# Fitting a minibinder to a recombinase surface of mixed polarity

A surface where leucines lie among arginines and aspartates poses a chemical dilemma. Covering its nonpolar groups releases water favorably, but covering its charged groups is costly unless the binder replaces their hydrogen bonds. The target here, a resolvase/invertase-type recombinase catalytic domain-containing protein from Streptomycetaceae, presented such a surface across several helices and loops.

Target sequence: MIGMPCGATRTSRRSRSAPPRWTKLEPTMTAATVAYVYDRHATTATGMLNARMDACTAYMEAKGWAGGGRWLDIGDDALSDNRRPAFDAMLNAIHAAGTAVERVVLVADWDRLSRDPAACGLLTRRVLLLGARVETTLGEHRRPGASLIERARLDGAPITA

Starting minibinder, 84 residues: MSDSYKEELLKSLIEQFKSYAKEAKEELKEKSPSDDDVSEDDLKQILQFFLKDIKEFLQYYYPDDDDFDVEQFQKDLYEEIFNL

Structure prediction before any mutation:
Amino acid sequence: MIGMPCGATRTSRRSRSAPPRWTKLEPTMTAATVAYVYDRHATTATGMLNARMDACTAYMEAKGWAGGGRWLDIGDDALSDNRRPAFDAMLNAIHAAGTAVERVVLVADWDRLSRDPAACGLLTRRVLLLGARVETTLGEHRRPGASLIERARLDGAPITA
Amino acid sequence: MSDSYKEELLKSLIEQFKSYAKEAKEELKEKSPSDDDVSEDDLKQILQFFLKDIKEFLQYYYPDDDDFDVEQFQKDLYEEIFNL
Repeated sequence: MIGMPCGATRTSRRSRSAPPRWTKLEPTMTAATVAYVYDRHATTATGMLNARMDACTAYMEAKGWAGGGRWLDIGDDALSDNRRPAFDAMLNAIHAAGTAVERVVLVADWDRLSRDPAACGLLTRRVLLLGARVETTLGEHRRPGASLIERARLDGAPITA
Repeated sequence: MSDSYKEELLKSLIEQFKSYAKEAKEELKEKSPSDDDVSEDDLKQILQFFLKDIKEFLQYYYPDDDDFDVEQFQKDLYEEIFNL
């Protein structure tokens, strides 16, 4: 677990009253959070992938977040830092969803983005540029800055683990 | 999927940066001490950061590729953001 401790560790406690379930993507939402689960998995043994997906599901359910899909880069794509077609498609979906809802990329841990800190930072920055945040199932997160100017200045540097 | 994947990625990045720049313009208008007194210097500074980010992404992911036309991207972005 590599800490990218944002100074604002925000534990969003979600009301338990009836957010949409994971399988319902198109709710009419004004304050709901939509989580886009991302993972990468290079091997044919799926036990760790399943465990990480279960962790993400449990985390979303505890937070009451709506589901924005599961986005998986598999095989050689999982090993690449510069070819992540599912990550790219996820970001296109986040962009198309617009800014009216809070959008979160949820990963089991930062290594799901990359074990290379520079690549992890660049992938994270792509999320932050859309105004979305990245969060791990341990509650660690990176948020876009408070203003778009501040976000642009901060996001211009690689993120180190 | 070398050239096709890169072309789709660049299209996505360009659209995402353009969308972000439009948001930055609107946020600057909302936070300006005067109505519509958007500081063009601040917006240009933000746009320069976006151009730097695209260059850094391209240098990191495609270090041997010079095909992205940064000057045309900047012109298109200014035209779209300043309603040109």

All structures and outcomes below were computed from models of the interface, and none was measured.

The starting binder laid helix 1 along target D88, N92, H95, L129 and L148, while helix 2 reached from target I149 past R125 and R126 to N82. Each mutant was compared with the baseline, the best design up to that point. Residues belong to the binder unless labelled as the target's.

## L9M/Q45R

L9M/Q45R was predicted to be strongly deleterious. L9 on helix 1 had only grazed target D88 and R126, and Q45 on helix 2 had grazed target R153. An arginine there might have been repelled, but the mutant could not be placed reliably on the target, so the cause remained uncertain.

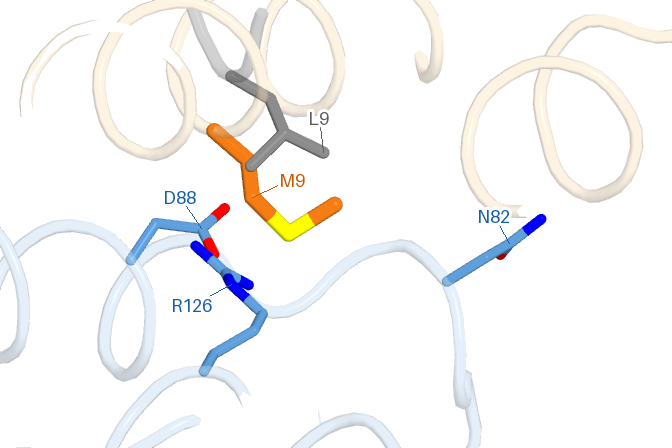
L9M, laid onto the earlier pose near target N82, D88 and R126, with the old side chain gray, the new one orange and target residues blue. Each close-up shows one of several predicted models, with close polar atoms joined by dashes; some don't hold up in repeat predictions, and the text doesn't count them.

## S19D/Y20L/Y61K

This mutant was expected to be a stronger binder, and it became the baseline. On helix 1, D19 turned a glancing contact with target H95 into a hydrogen bond. L20 still packed against target L129 but gave up the tyrosine's contacts with target L148. On helix 2, K61 traded packing against target D81 and L122 for a salt bridge to target D88 and a hydrogen bond to the target R83 backbone. Better polar pairing may have helped, though no single mutation could be credited.

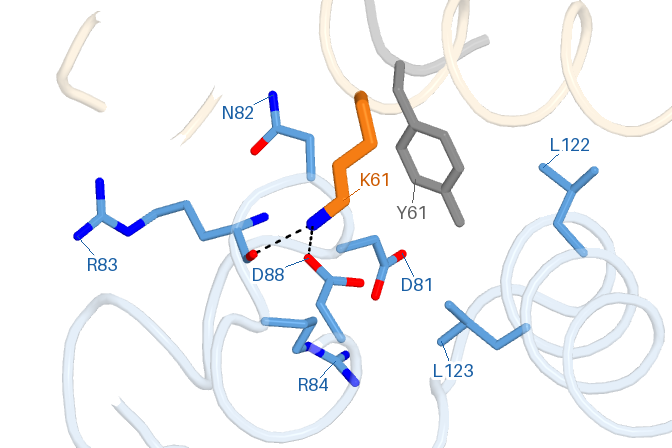
Y61K among target D81, N82, R83, R84, D88 and L122.

## F17Y

Adding a hydroxyl through F17Y was predicted to be beneficial, and the mutation was kept. In the baseline, F17 on helix 1 had no persistent target contact. Y17 packed against target L129 and hydrogen-bonded to target R126. Tyrosine probably suited this boundary because it offered a ring to the leucine and an oxygen to the arginine.

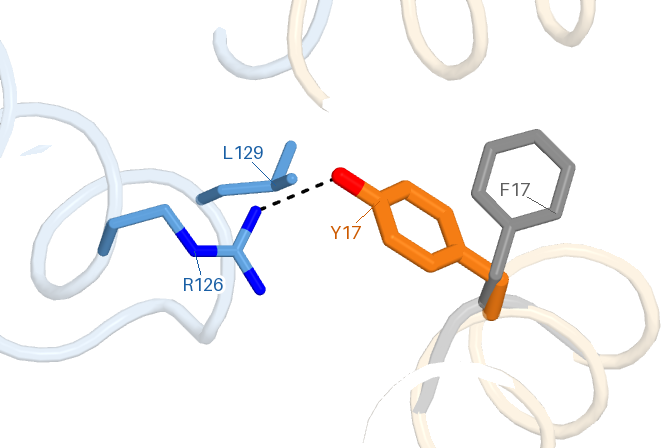
F17Y beside target R126 and L129.

## Y17Q/E23Y

Y17Q/E23Y was expected to be a much weaker binder. Q17 lost the packing against target L129 and only brushed target R126, suggesting that a polar group alone could not replace tyrosine. Further along helix 1, E23 had packed against target L148 and formed a salt bridge with target R151, whereas Y23 made no lasting contact. Either loss could have contributed.

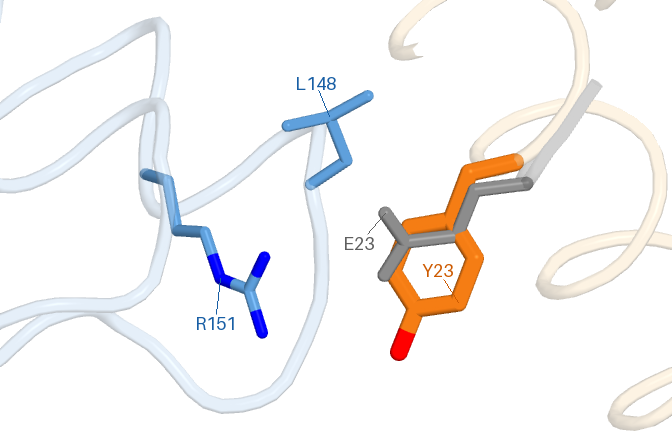
E23Y near target L148 and R151.

## K61T

The prediction for K61T was neutral, so K61 stayed. Threonine preserved the packing and main-chain hydrogen bond with target N82 but lost the salt bridge to target D88. The pose shifted, and contacts were both gained and lost elsewhere. The salt bridge therefore appeared dispensable, perhaps because the rearrangement compensated.

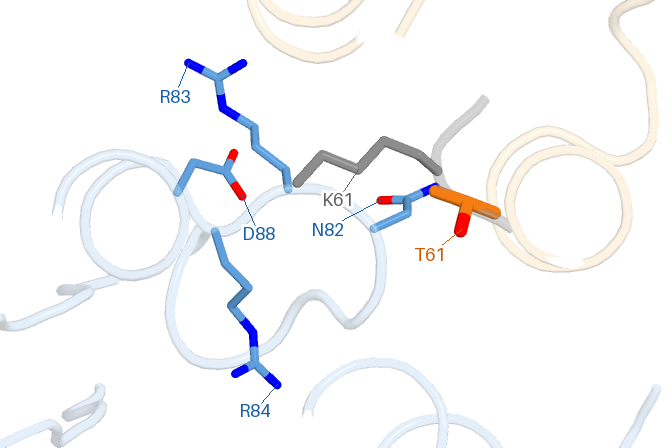
K61T beside target N82, R83, R84 and D88.

## F57H

F57H was predicted to be neutral, leaving the baseline unchanged. Both rings at this helix 2 position packed against target R126. Flat side chains can lie against arginine, which may explain why the more polar histidine served about as well.

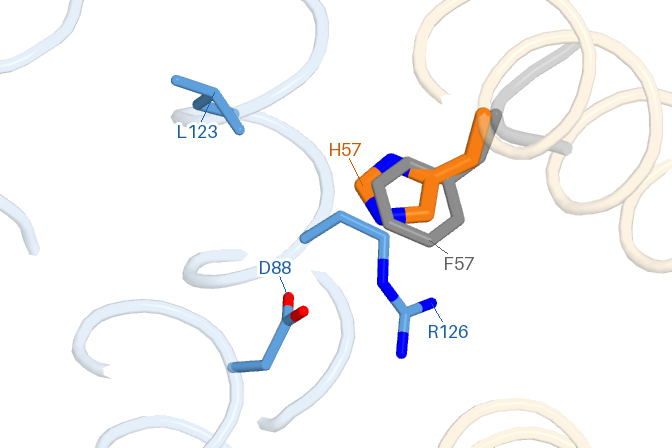
F57H near target D88, L123 and R126.

## D19E/L20N/F49I/F57W

Together, these mutations were predicted to be highly deleterious. E19 kept the hydrogen bond to target H95 without the packing, and polar N20 left target L129 for L148. On helix 2, I49 touched target A152 and R153 as phenylalanine had, while W57 spread onto target L122 and L123. Q16 also lost its hydrogen bond to target N92. Weakened anchoring of helix 1 may have outweighed the tryptophan's wider reach.

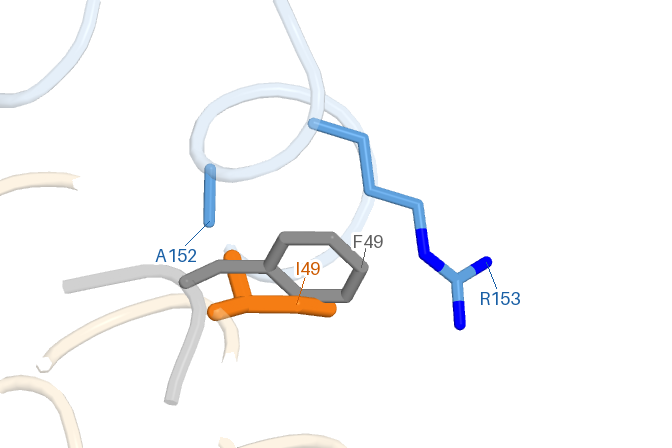
F49I beside target A152 and R153.

## E23Q/Y78E

A stronger binder was expected from E23Q/Y78E, which became the baseline. Q23 kept its packing against target L148 but gave up the salt bridge to target R151. Position 78, on helix 3, had no stable target contact before or after. Elsewhere, L20 gained packing against target L148, E27 packed against target I149, and D42 paired with target R153. Any benefit may thus have been indirect, and it could not be assigned to either mutation.

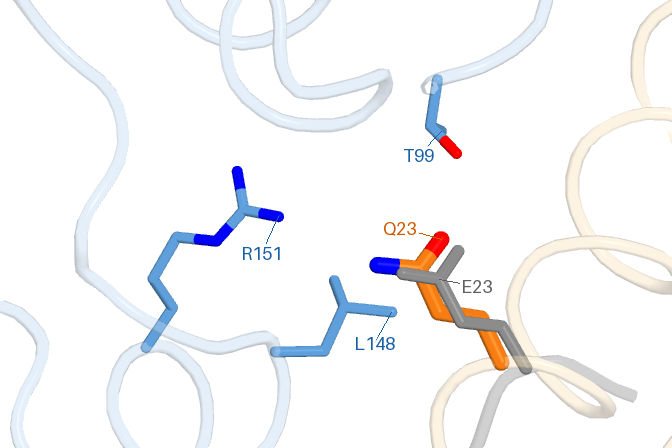
E23Q near target T99, L148 and R151.

## Y60F

Y60F was predicted to be beneficial and was carried forward. Y60 on helix 2 had hydrogen-bonded to the target D81 backbone. F60 lost that bond and the contact with target L123, but kept packing against target D81, N82, A119 and L122, and its main chain bonded to target N82. Removing the hydroxyl may have let the ring settle better, since a hydrogen bond does not always repay the cost of burying a polar group.

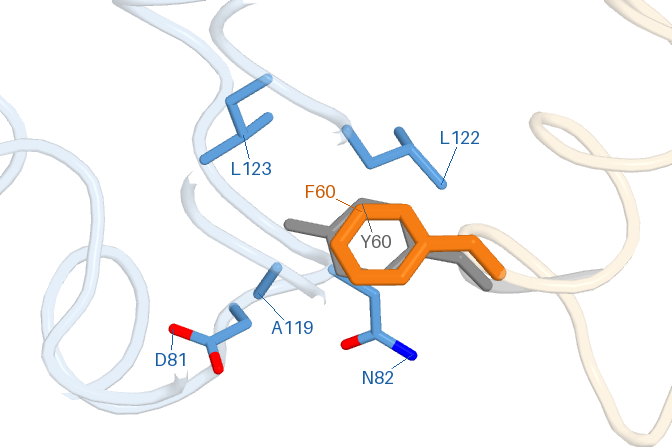
Y60F among target D81, N82, A119, L122 and L123.

## E27K/F57V

This pair was expected to give a far weaker binder. E27 on helix 1 had packed against target S147 and I149 and hydrogen-bonded to the backbone of target L148 and I149. K27 kept none of this, plausibly because lysine cannot accept hydrogen bonds from backbone amides. The smaller V57 still touched target R126 but lost target L122, and Y17 lost its bond to target R126. The charge reversal was therefore only one possible cause.

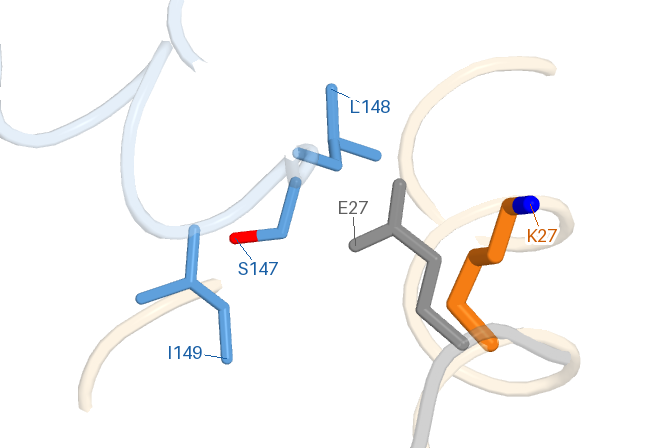
E27K beside target S147, L148 and I149.

## S12H/Q16K

S12H/Q16K was predicted to be neutral and was not kept. On helix 1, H12 replaced serine's hydrogen bond to target N92 with packing. K16 retained glutamine's bond to target N92 and its packing against target H95 and L130, adding target L91 but losing the bond to target R126. Extra packing may have offset the lost hydrogen bonds.

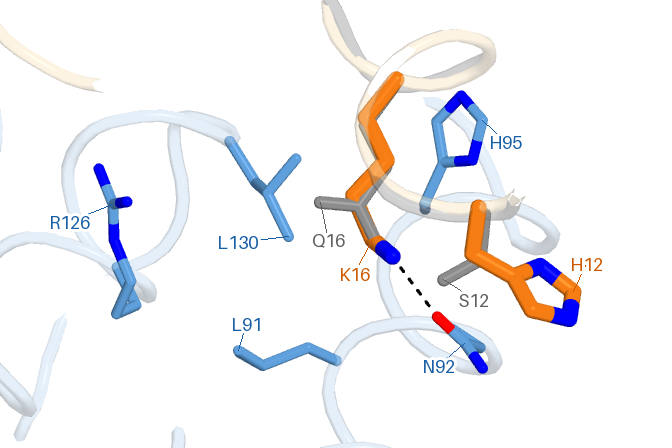
S12H and Q16K near target L91, N92, H95, R126 and L130.

## A24Y/F60H

A strongly deleterious effect was predicted for A24Y/F60H. A24 on helix 1 had packed against target L148. The bulkier Y24 also reached target R151 and the target L129 backbone, while H60 kept only target L122 among the phenylalanine's partners. The pose shifted, and M1 and Y5 lost their packing against target P85. Tyrosine may have displaced the helix, or histidine may have been too polar for its pocket.

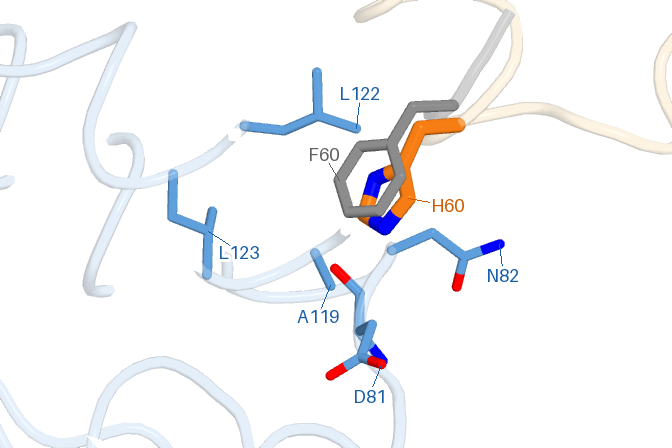
F60H among target D81, N82, A119, L122 and L123.

## V38L/Q45A/F49W/P63E

This combination was expected to be a stronger binder, and it became the baseline. F49 had packed against target L129, R151 and A152. W49 added target L148, D155 and A157 and hydrogen-bonded to target D155, as an indole NH can. A45 packed against target P158, where glutamine had contacted target R153, and D42 exchanged its salt bridge to target R153 for contacts with target I159 and T160.

In the loops, position 38 remained without steady contact and position 63 still only skimmed target N82. Closer engagement of the target's C-terminal tail was a plausible explanation, although tryptophan was never tested alone.

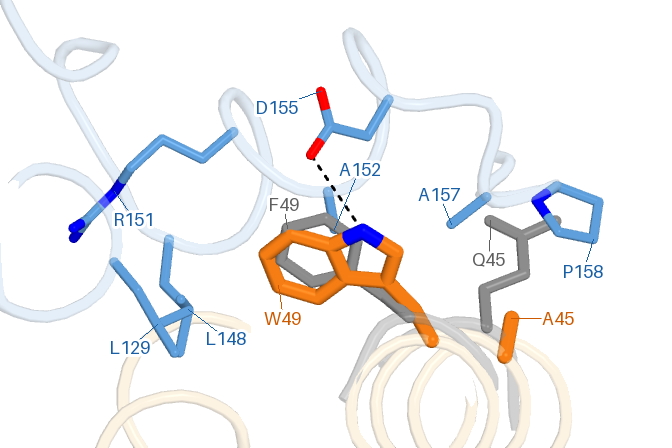
F49W and Q45A among target L129, L148, R151, A152, D155, A157 and P158.

## L20V/K31Y/A45Q/D64N

These mutations were predicted to be markedly deleterious. The shorter V20 hardly reached target L129 and L148, against which leucine had packed. At position 31 on helix 1, tyrosine lost lysine's packing against target I149 and only grazed target W22. Q45 loosened the contact with target P158, and loop position 64 stayed marginal to target N82. D42 also let go of the target's tail and Y17 lost its bond to target R126, suggesting damage spread across the interface.

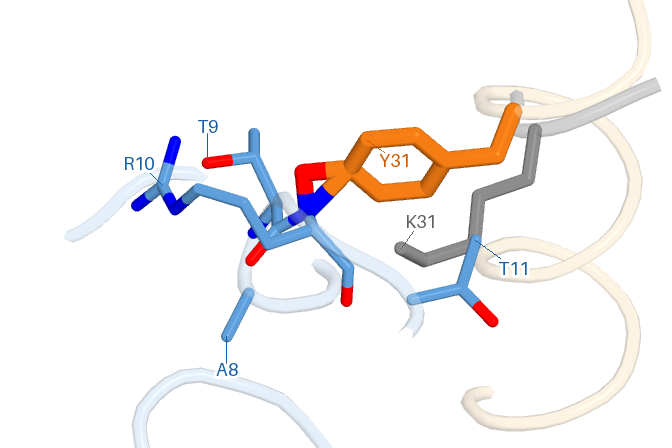
K31Y near target A8, T9, R10 and T11, with the old binder laid onto the new pose.

## L28Y/K31E/I46V

L28Y/K31E/I46V was expected to be a considerably weaker binder. Y28 on helix 1 packed against target I149 as leucine had, but E31 lost that contact. On helix 2, V46 touched target A152 where isoleucine had touched target I159. The pose shifted, and the distant Y5 lost its contacts with target P85 and D88. Repacking at one end may have unseated the other.

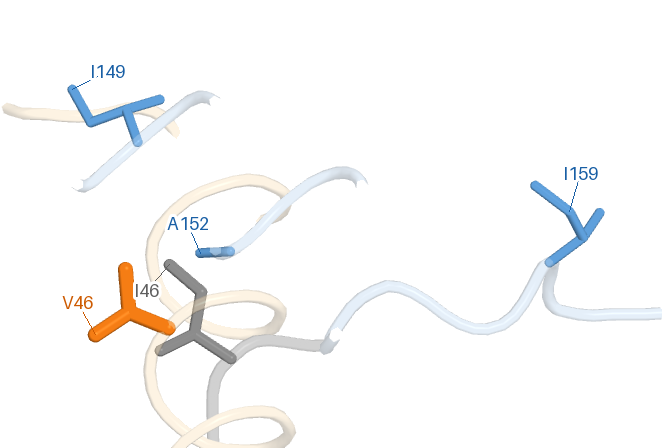
I46V near target I149, A152 and I159.

## The best design

The best design carried F17Y/S19D/Y20L/E23Q/V38L/Q45A/F49W/Y60F/Y61K/P63E/Y78E. It was expected to be a far stronger binder than the start, and its interface was predicted with confidence.

Final sequence: MSDSYKEELLKSLIEQYKDLAKQAKEELKEKSPSDDDLSEDDLKAILQWFLKDIKEFLQFKYEDDDDFDVEQFQKDLEEEIFNL

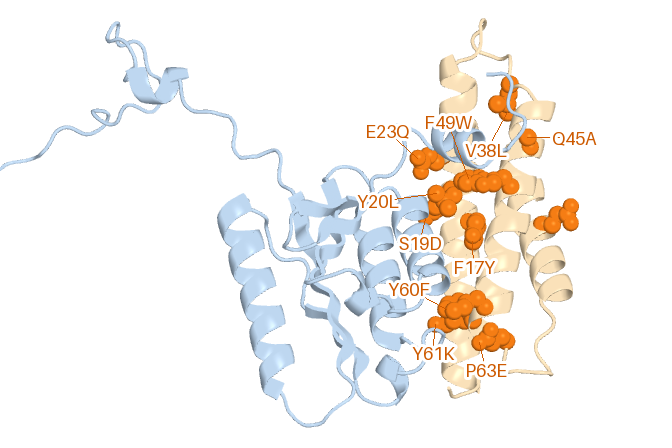
The final complex, with the target pale blue, the binder pale orange and side chains that differ from the start as orange spheres.

## What the predictions favor at this site

The clearest preferences came from single mutations. The predictions favored tyrosine at 17, spanning target R126 and L129, and phenylalanine at 60, against target A119, L122 and the N82 loop.

Combined mutations gave less certain support for leucine at 20 against target L129 and L148, aspartate at 19 beside target H95, and tryptophan at 49 with alanine at 45 toward the target's tail. Y5 at target D88, Q16 at target N92 and E27 at the target L148 and I149 backbone supplied polar anchors, while D53 and E56 paired with target R125. Position 57 accepted phenylalanine or histidine, and the salt bridges at 23 and 61 appeared optional.

The predictions argued against losing the ring at 17, shortening the side chain at 20, reversing the charge at 27, putting histidine at 60, or adding bulk at 24 and 28. Each of these occurred only alongside other mutations, so they are cautions rather than isolated effects.